# Side-chain swaps in a minibinder for a CBM2 domain-containing protein

The target was a CBM2 domain-containing protein from Actinomycetes.

Target sequence: MSLNSWNGGFVATVTVTAGSSGTNGWTVSMTLPSGATITNTWNAQASGTSGAVRFTNVSYNGRIAAGQSTQFGFQGTGSATGMTPSCTAS

Starting binder, the first reference: SDFTAEMTMISFENMVEQMKQMAETAKKILREAPDEEKRKIKKDFKDFMRTFDTIMDELKTTDPSISDELSQFLTNFDEIFREFDDLFDG

Backbone model:
């Protein structure tokens, strides 16, 4: 079954893939287009709901082994088109 | 930085599968975590469960025509959530 629309909303997922060193903690930054607002976020902590938003890991998904991935997601209103996430790891 | 992030608009079915996989990962992490970390993992997972419930409620309100499809997904999640609560409350 595939159900991917709300009346005026969206669901998005972000896949974070660690390189050859892995990571222990991650931050993903993105800028939402005008009119897009995050209503719910799962598997990450969002710094806000619109404009420039940073997503940081939760306690159970911050360690990513080399070449492996984790995912987080968010749901909101408006359009997610044109978003380009960037990643920062420490 | 040696990792990447990719955003994808996803279907509800893909969102549910992602949430199921993360719940199983969180259970494994909880079982293996030192006692001083367990409270934070429990809190983060409870926040995840609340977010899932909120999204399901919003779906039912916004598009009641999906009730039968939601019932199947909710049955799949009830089992996972019950197992996780047993780890904390048992």
């Amino acid at each position: 079954m595939s159900l991917n629309s709300w009346n005026g909303g969206f669901v998005a997922t972000v896949t974070v893939t660690a390189g050859s060193s892995g990571t222990n903690g991650w931050t993903v930054s993105m800028t939402l287009p005008s009119g897009a607002t995050i209503t719910n976020t799962w598997n990450a902590q969002a710094s806000g709901t619109s404009g420039a938003v940073r997503f940081t890991n939760v306690s159970y998904n911050g360690r990513i082994a080399a070449g492996q991935s984790t995912q987080f997601g968010f749901q909101g209103t408006g359009s997610a088109t044109g978003m380009t996430p960037s990643c920062t790891a420490s | 930085s040696d990792f990447t992030a990719e955003m994808t608009m996803i279907s509800f079915e893909n969102m549910v599968e992602q949430m199921k996989q993360m719940a199983e990962t969180a259970k494994k992490i909880l079982r293996e975590a030192p006692d001083e970390e367990k409270r934070k993992i429990k809190k983060d997972f409870k926040d995840f469960m609340r977010t899932f419930d909120t999204i399901m409620d919003e779906l039912k309100t916004t598009d009641p025509s999906i009730s039968d499809e939601l019932s199947q997904f909710l049955t799949n999640f009830d089992e996972i959530f019950r197992e996780f609560d047993d780890l904390f409350d048992g």

Every structure and every effect on binding described here came from computation rather than experiment.

## I10->L + D44->E

Binder I10 paired backbones with target V11 and lay against V11 and T13, while binder D44, in helix 2, hydrogen-bonded to target S59 and touched V58 and Y60. In this variant, the predicted interaction was greatly weakened. No reliable pose emerged, so neither conservative swap could be singled out.

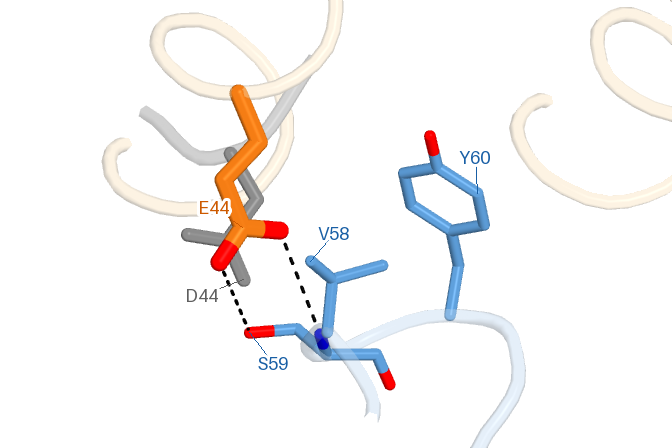
D44->E beside target V58, S59 and Y60, with the old side chain gray, the new one orange and target residues blue. These views use one predicted model apiece and draw its polar contacts as dashes; only those that persist from model to model count as bonds in the text.

## M15->L

Binder M15, in helix 1, rested on target V11 and W42. Here the swap lowered predicted binding. Leucine kept both partners, but contacts elsewhere with target T13, Y60 and W6 were lost, suggesting that its branched shape shifted the helices.

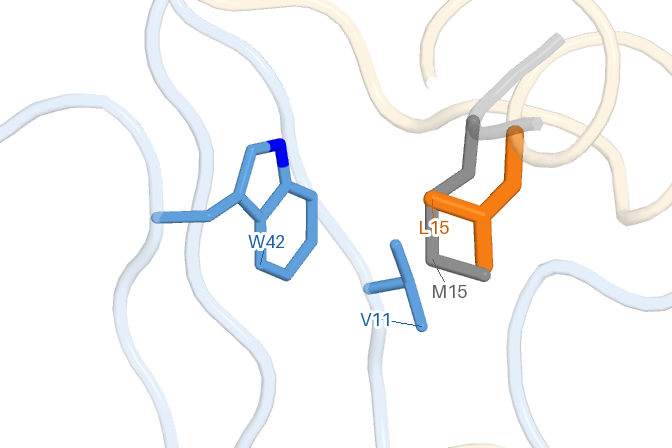
M15->L beside target V11 and W42.

## M15->L + I41->A

The same swap against target V11 and W42 was paired with one at binder I41, which grazed target S59. Together they sharply weakened modelled binding. The binder could not be placed reliably. Since M15->L alone cost less, alanine probably added harm, perhaps by loosening helix 2.

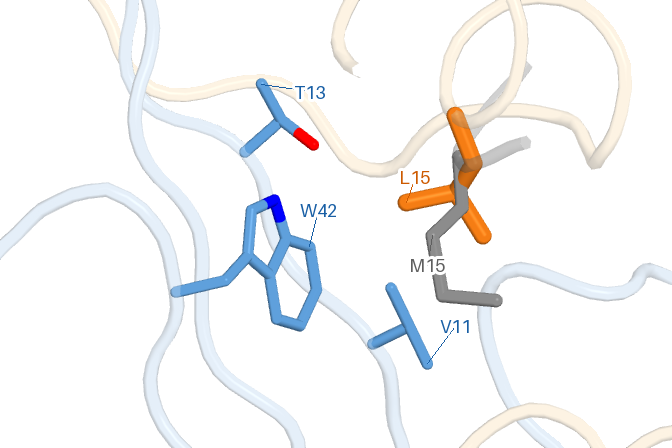
M15->L with target V11, T13 and W42.

## E13->N + F45->Y

Binder E13 hydrogen-bonded to the backbone of target M1 and S2, and binder F45 brushed target Y60. In this variant, the computed interaction was weakened. Tyrosine settled against target Y60, but binder A26 lost that contact, and asparagine found no lasting partner. The losses may have outweighed the new aromatic packing.

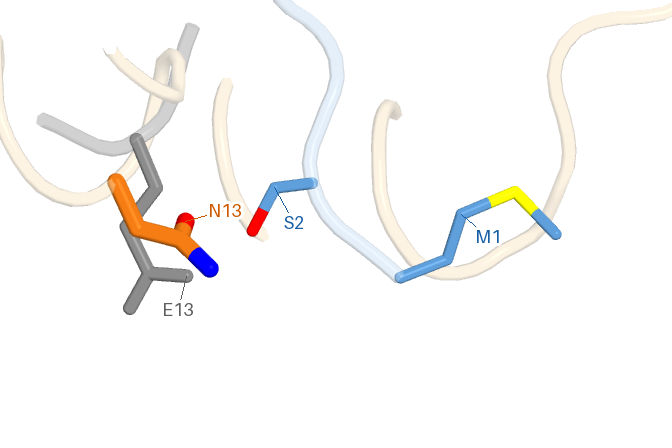
E13->N near target M1 and S2.

## D2->N + E58->K

Binder D2 hydrogen-bonded to the target loop G19 to S21, and binder E58, in helix 2, to target N40. Here the swaps lowered predicted binding steeply. No dependable pose remained. Both made the binder less negative, a possible but unproven cause.

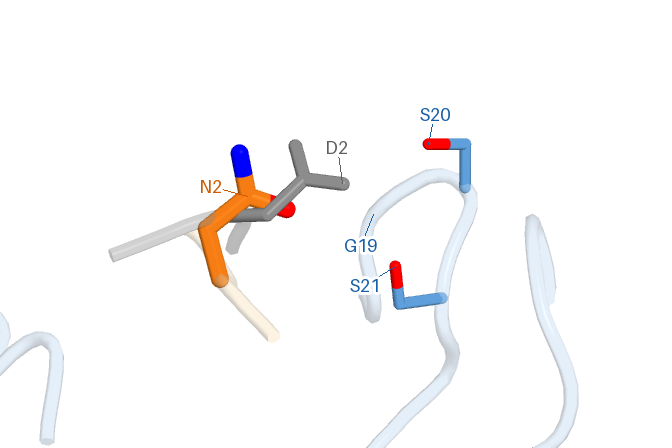
D2->N beside target G19, S20 and S21.

## I55->T

Binder I55, in helix 2, sat against target W6, N40 and W42. Threonine there weakened modelled binding. It hydrogen-bonded to target N40 and reached Q75 but left both tryptophans, suggesting that a polar contact could not replace hydrophobic cover of those rings.

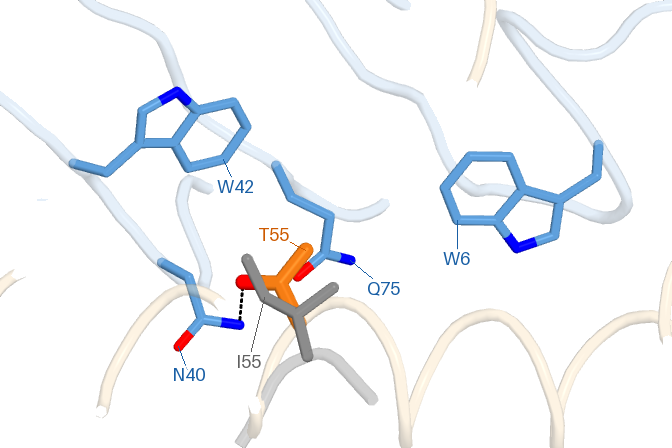
I55->T among target W6, N40, W42 and Q75.

## E6->D + I66->L

Binder E6, in the strand, paired backbones with target T15, and the binder's loop residue I66 touched target L3. In this variant, the predicted interaction was weakened. Both contacts survived and binder M9 gained target V11, but some packing on target G19, N43 and W6 disappeared. Aspartate's poor fit to strands may have contributed.

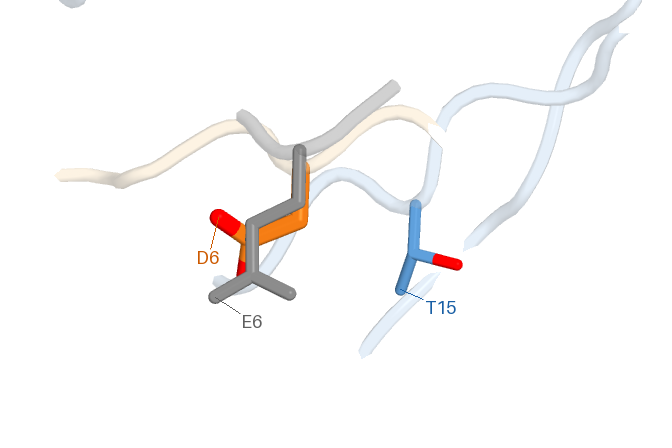
E6->D opposite target T15.

## I10->W + L59->M

Binder I10 lay on target V11 and T13, and binder L59 on target W6. Here the swaps greatly lowered expected binding. No trustworthy pose was found. Tryptophan may have been too bulky where the strand pairing ended, though it was not tested alone.

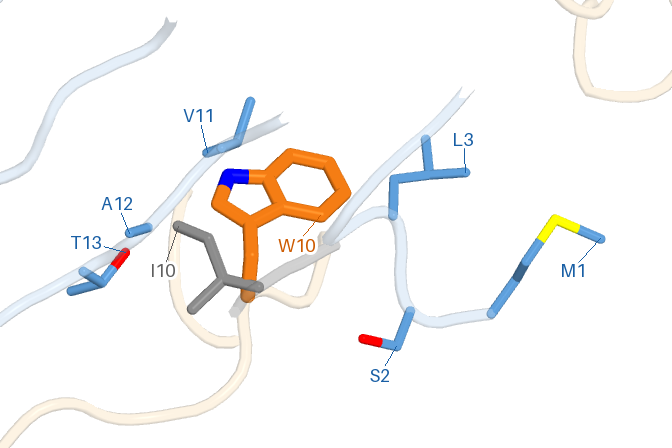
I10->W near target M1 to L3 and V11 to T13.

## Q18->Y

Binder Q18, in helix 1, hydrogen-bonded to target T13 and touched Q71. Tyrosine there weakened predicted binding. The pose was uncertain, so crowding by the ring was only a tentative explanation.

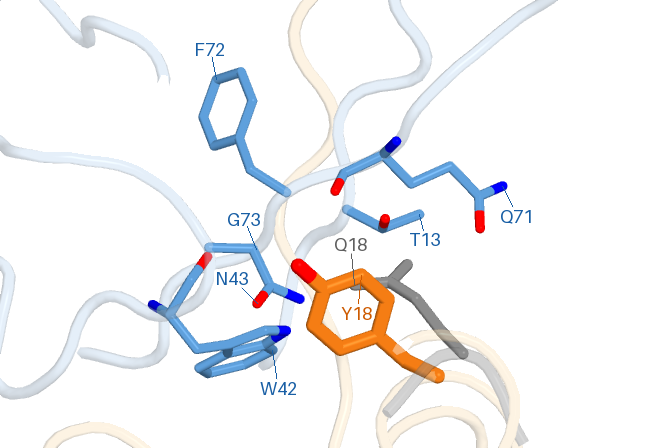
Q18->Y laid onto the reference pose, near target T13, W42 and Q71.

## F45->Q + E58->K

In helix 2, binder F45 skimmed target Y60 and binder E58 hydrogen-bonded to target N40. In this variant, the computed interaction was severely weakened, and no reliable pose emerged. Both variants carrying E58->K had fared badly, casting suspicion on lysine, but losing phenylalanine could also have disturbed the binder's fold.

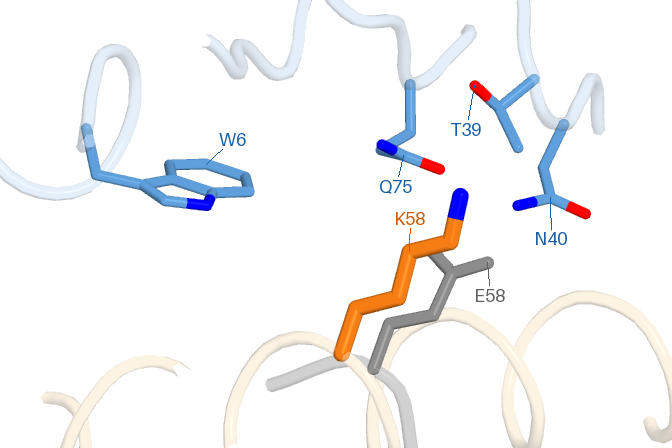
E58->K near target W6, T39, N40 and Q75.

## Q18->E + K40->R

Binder Q18 contacted target T13 and Q71, while binder K40, in helix 2, leaned on target S59. Here the swaps raised predicted binding, and the variant became the reference. Glutamate kept the hydrogen bond to target T13 and packed there instead of on Q71, while arginine stayed on S59. Binder I55 lost target W6. A carboxylate may have suited the threonine hydroxyl better, but neither swap could be credited separately.

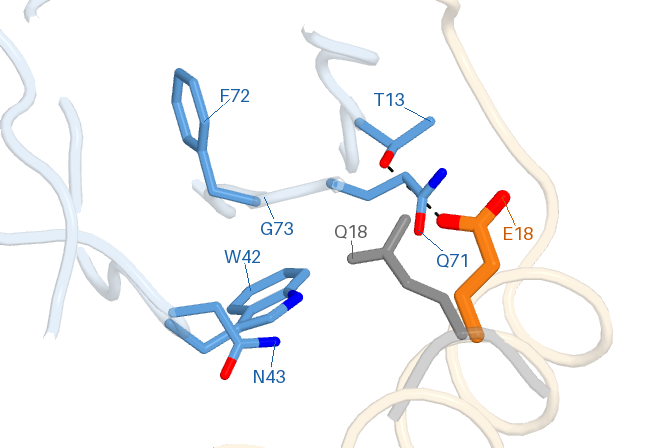
Q18->E near target T13, W42 and Q71.

## E58->D

In the new reference, binder E58 only grazed target T39, N40 and Q75. Shortening it left modelled binding about the same, and the swap was not kept. Aspartate still brushed target N40, suggesting that length mattered little at so light a contact.

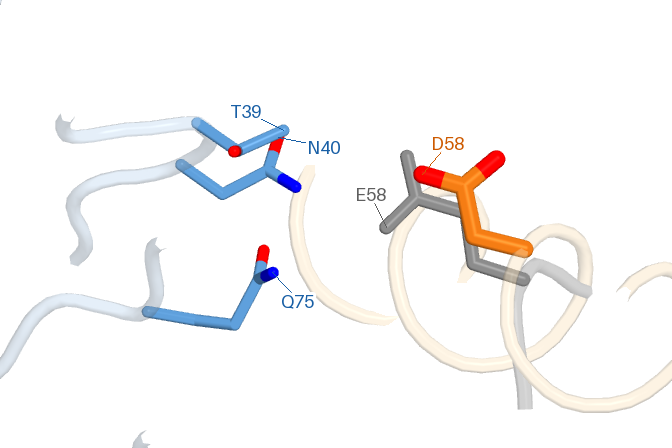
E58->D near target T39, N40 and Q75.

## E18->R

Binder E18 hydrogen-bonded to target T13 and rested against it. In this variant, the predicted interaction was greatly weakened. No dependable pose remained. Like tyrosine earlier, arginine may have been too large, and it also reversed the charge.

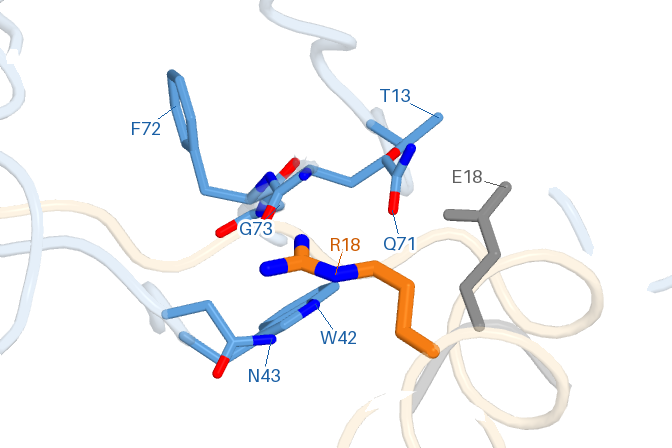
E18->R laid onto the reference pose, near target T13, W42 and Q71.

## F3->Y + E58->A

Binder F3, in the strand, nestled among target V16, A18, W26 and C87 to A89, while binder E58 lightly touched target T39, N40 and Q75. Here the swaps lowered computed binding. Tyrosine reached target T23 and hydrogen-bonded to the T27 and T88 backbones but left A18 and A89. Alanine made no lasting contact. Burying a hydroxyl or removing the acid could have explained the loss.

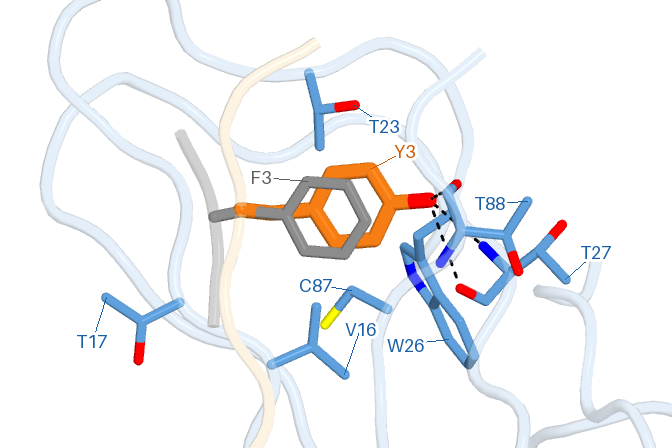
F3->Y among target V16, T23, W26, T27, C87 and T88.

## L74->Q

Binder L74, in helix 3, had no persistent target contact. Glutamine there strengthened predicted binding, and this variant became the reference. The new residue also stayed off the target, although binder I55 regained target W6. Direct contacts did not explain the gain.

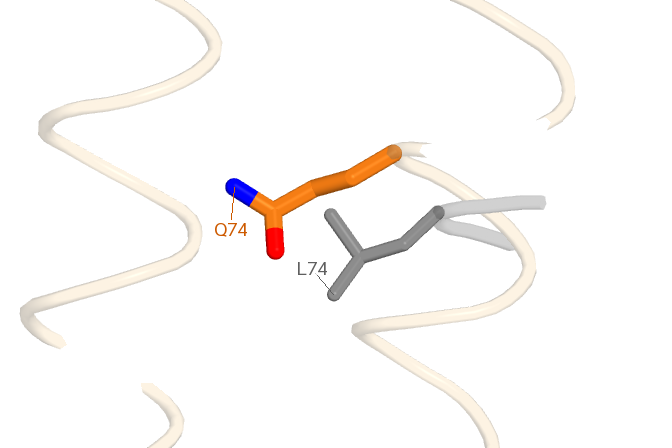
L74->Q, with no target residue close enough to draw.

## F3->L + I66->F

Binder F3 lay among target V16, A18 and C87 to A89, and binder I66 just reached target L3. In this variant, the modelled interaction was strengthened, and both swaps were kept. Leucine traded target V16 for T23, and the new phenylalanine rested on target M1. Binder M7 also gained target M30, and binder T51 gained target N40. A better-seated strand, the new aromatic contact or both may have helped.

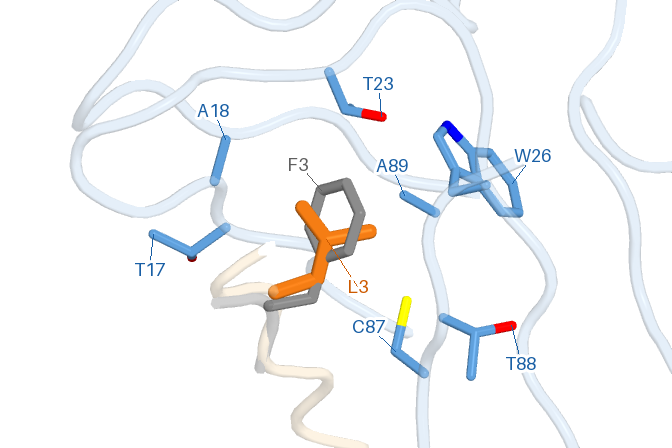
F3->L among target A18, T23 and C87 to A89.

## The resulting design

The best design carried F3->L + Q18->E + K40->R + I66->F + L74->Q. It was predicted to bind far better than the start, with a confidently modelled interface.

Its sequence: SDLTAEMTMISFENMVEEMKQMAETAKKILREAPDEEKRRIKKDFKDFMRTFDTIMDELKTTDPSFSDELSQFQTNFDEIFREFDDLFDG

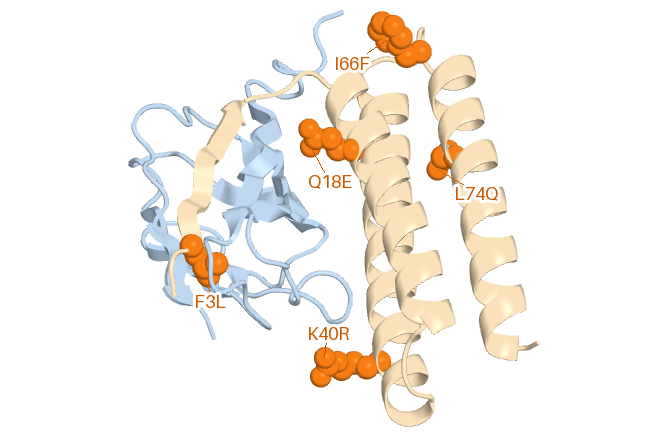
The final complex, with the target pale blue, the binder pale orange and changed side chains as orange spheres.

## What this target wanted from a binder

The predictions favored a binder strand pairing its backbone with target V11 to T17 through positions 4, 6, 8 and 10, with hydrophobic side chains at 3, 5, 7, 9 and 10. From the helices, binder M15, M19, F48, I55 and L59 covered the target's W42 and W6 patch, while binder M22, A26 and I29 gathered around target Y60. Polar anchors came from binder D44 to target S59 and binder E18 to target T13. Binder E18 with R40, and L3 with F66, were favored as pairs, and Q74 was favored by itself, away from the interface.

The predictions argued against leucine at binder position 15, threonine at 55, and bulky tyrosine or arginine at 18. Position 58 accepted either acid. Removing that charge or replacing binder I10 looked risky, though both were tried only alongside other swaps.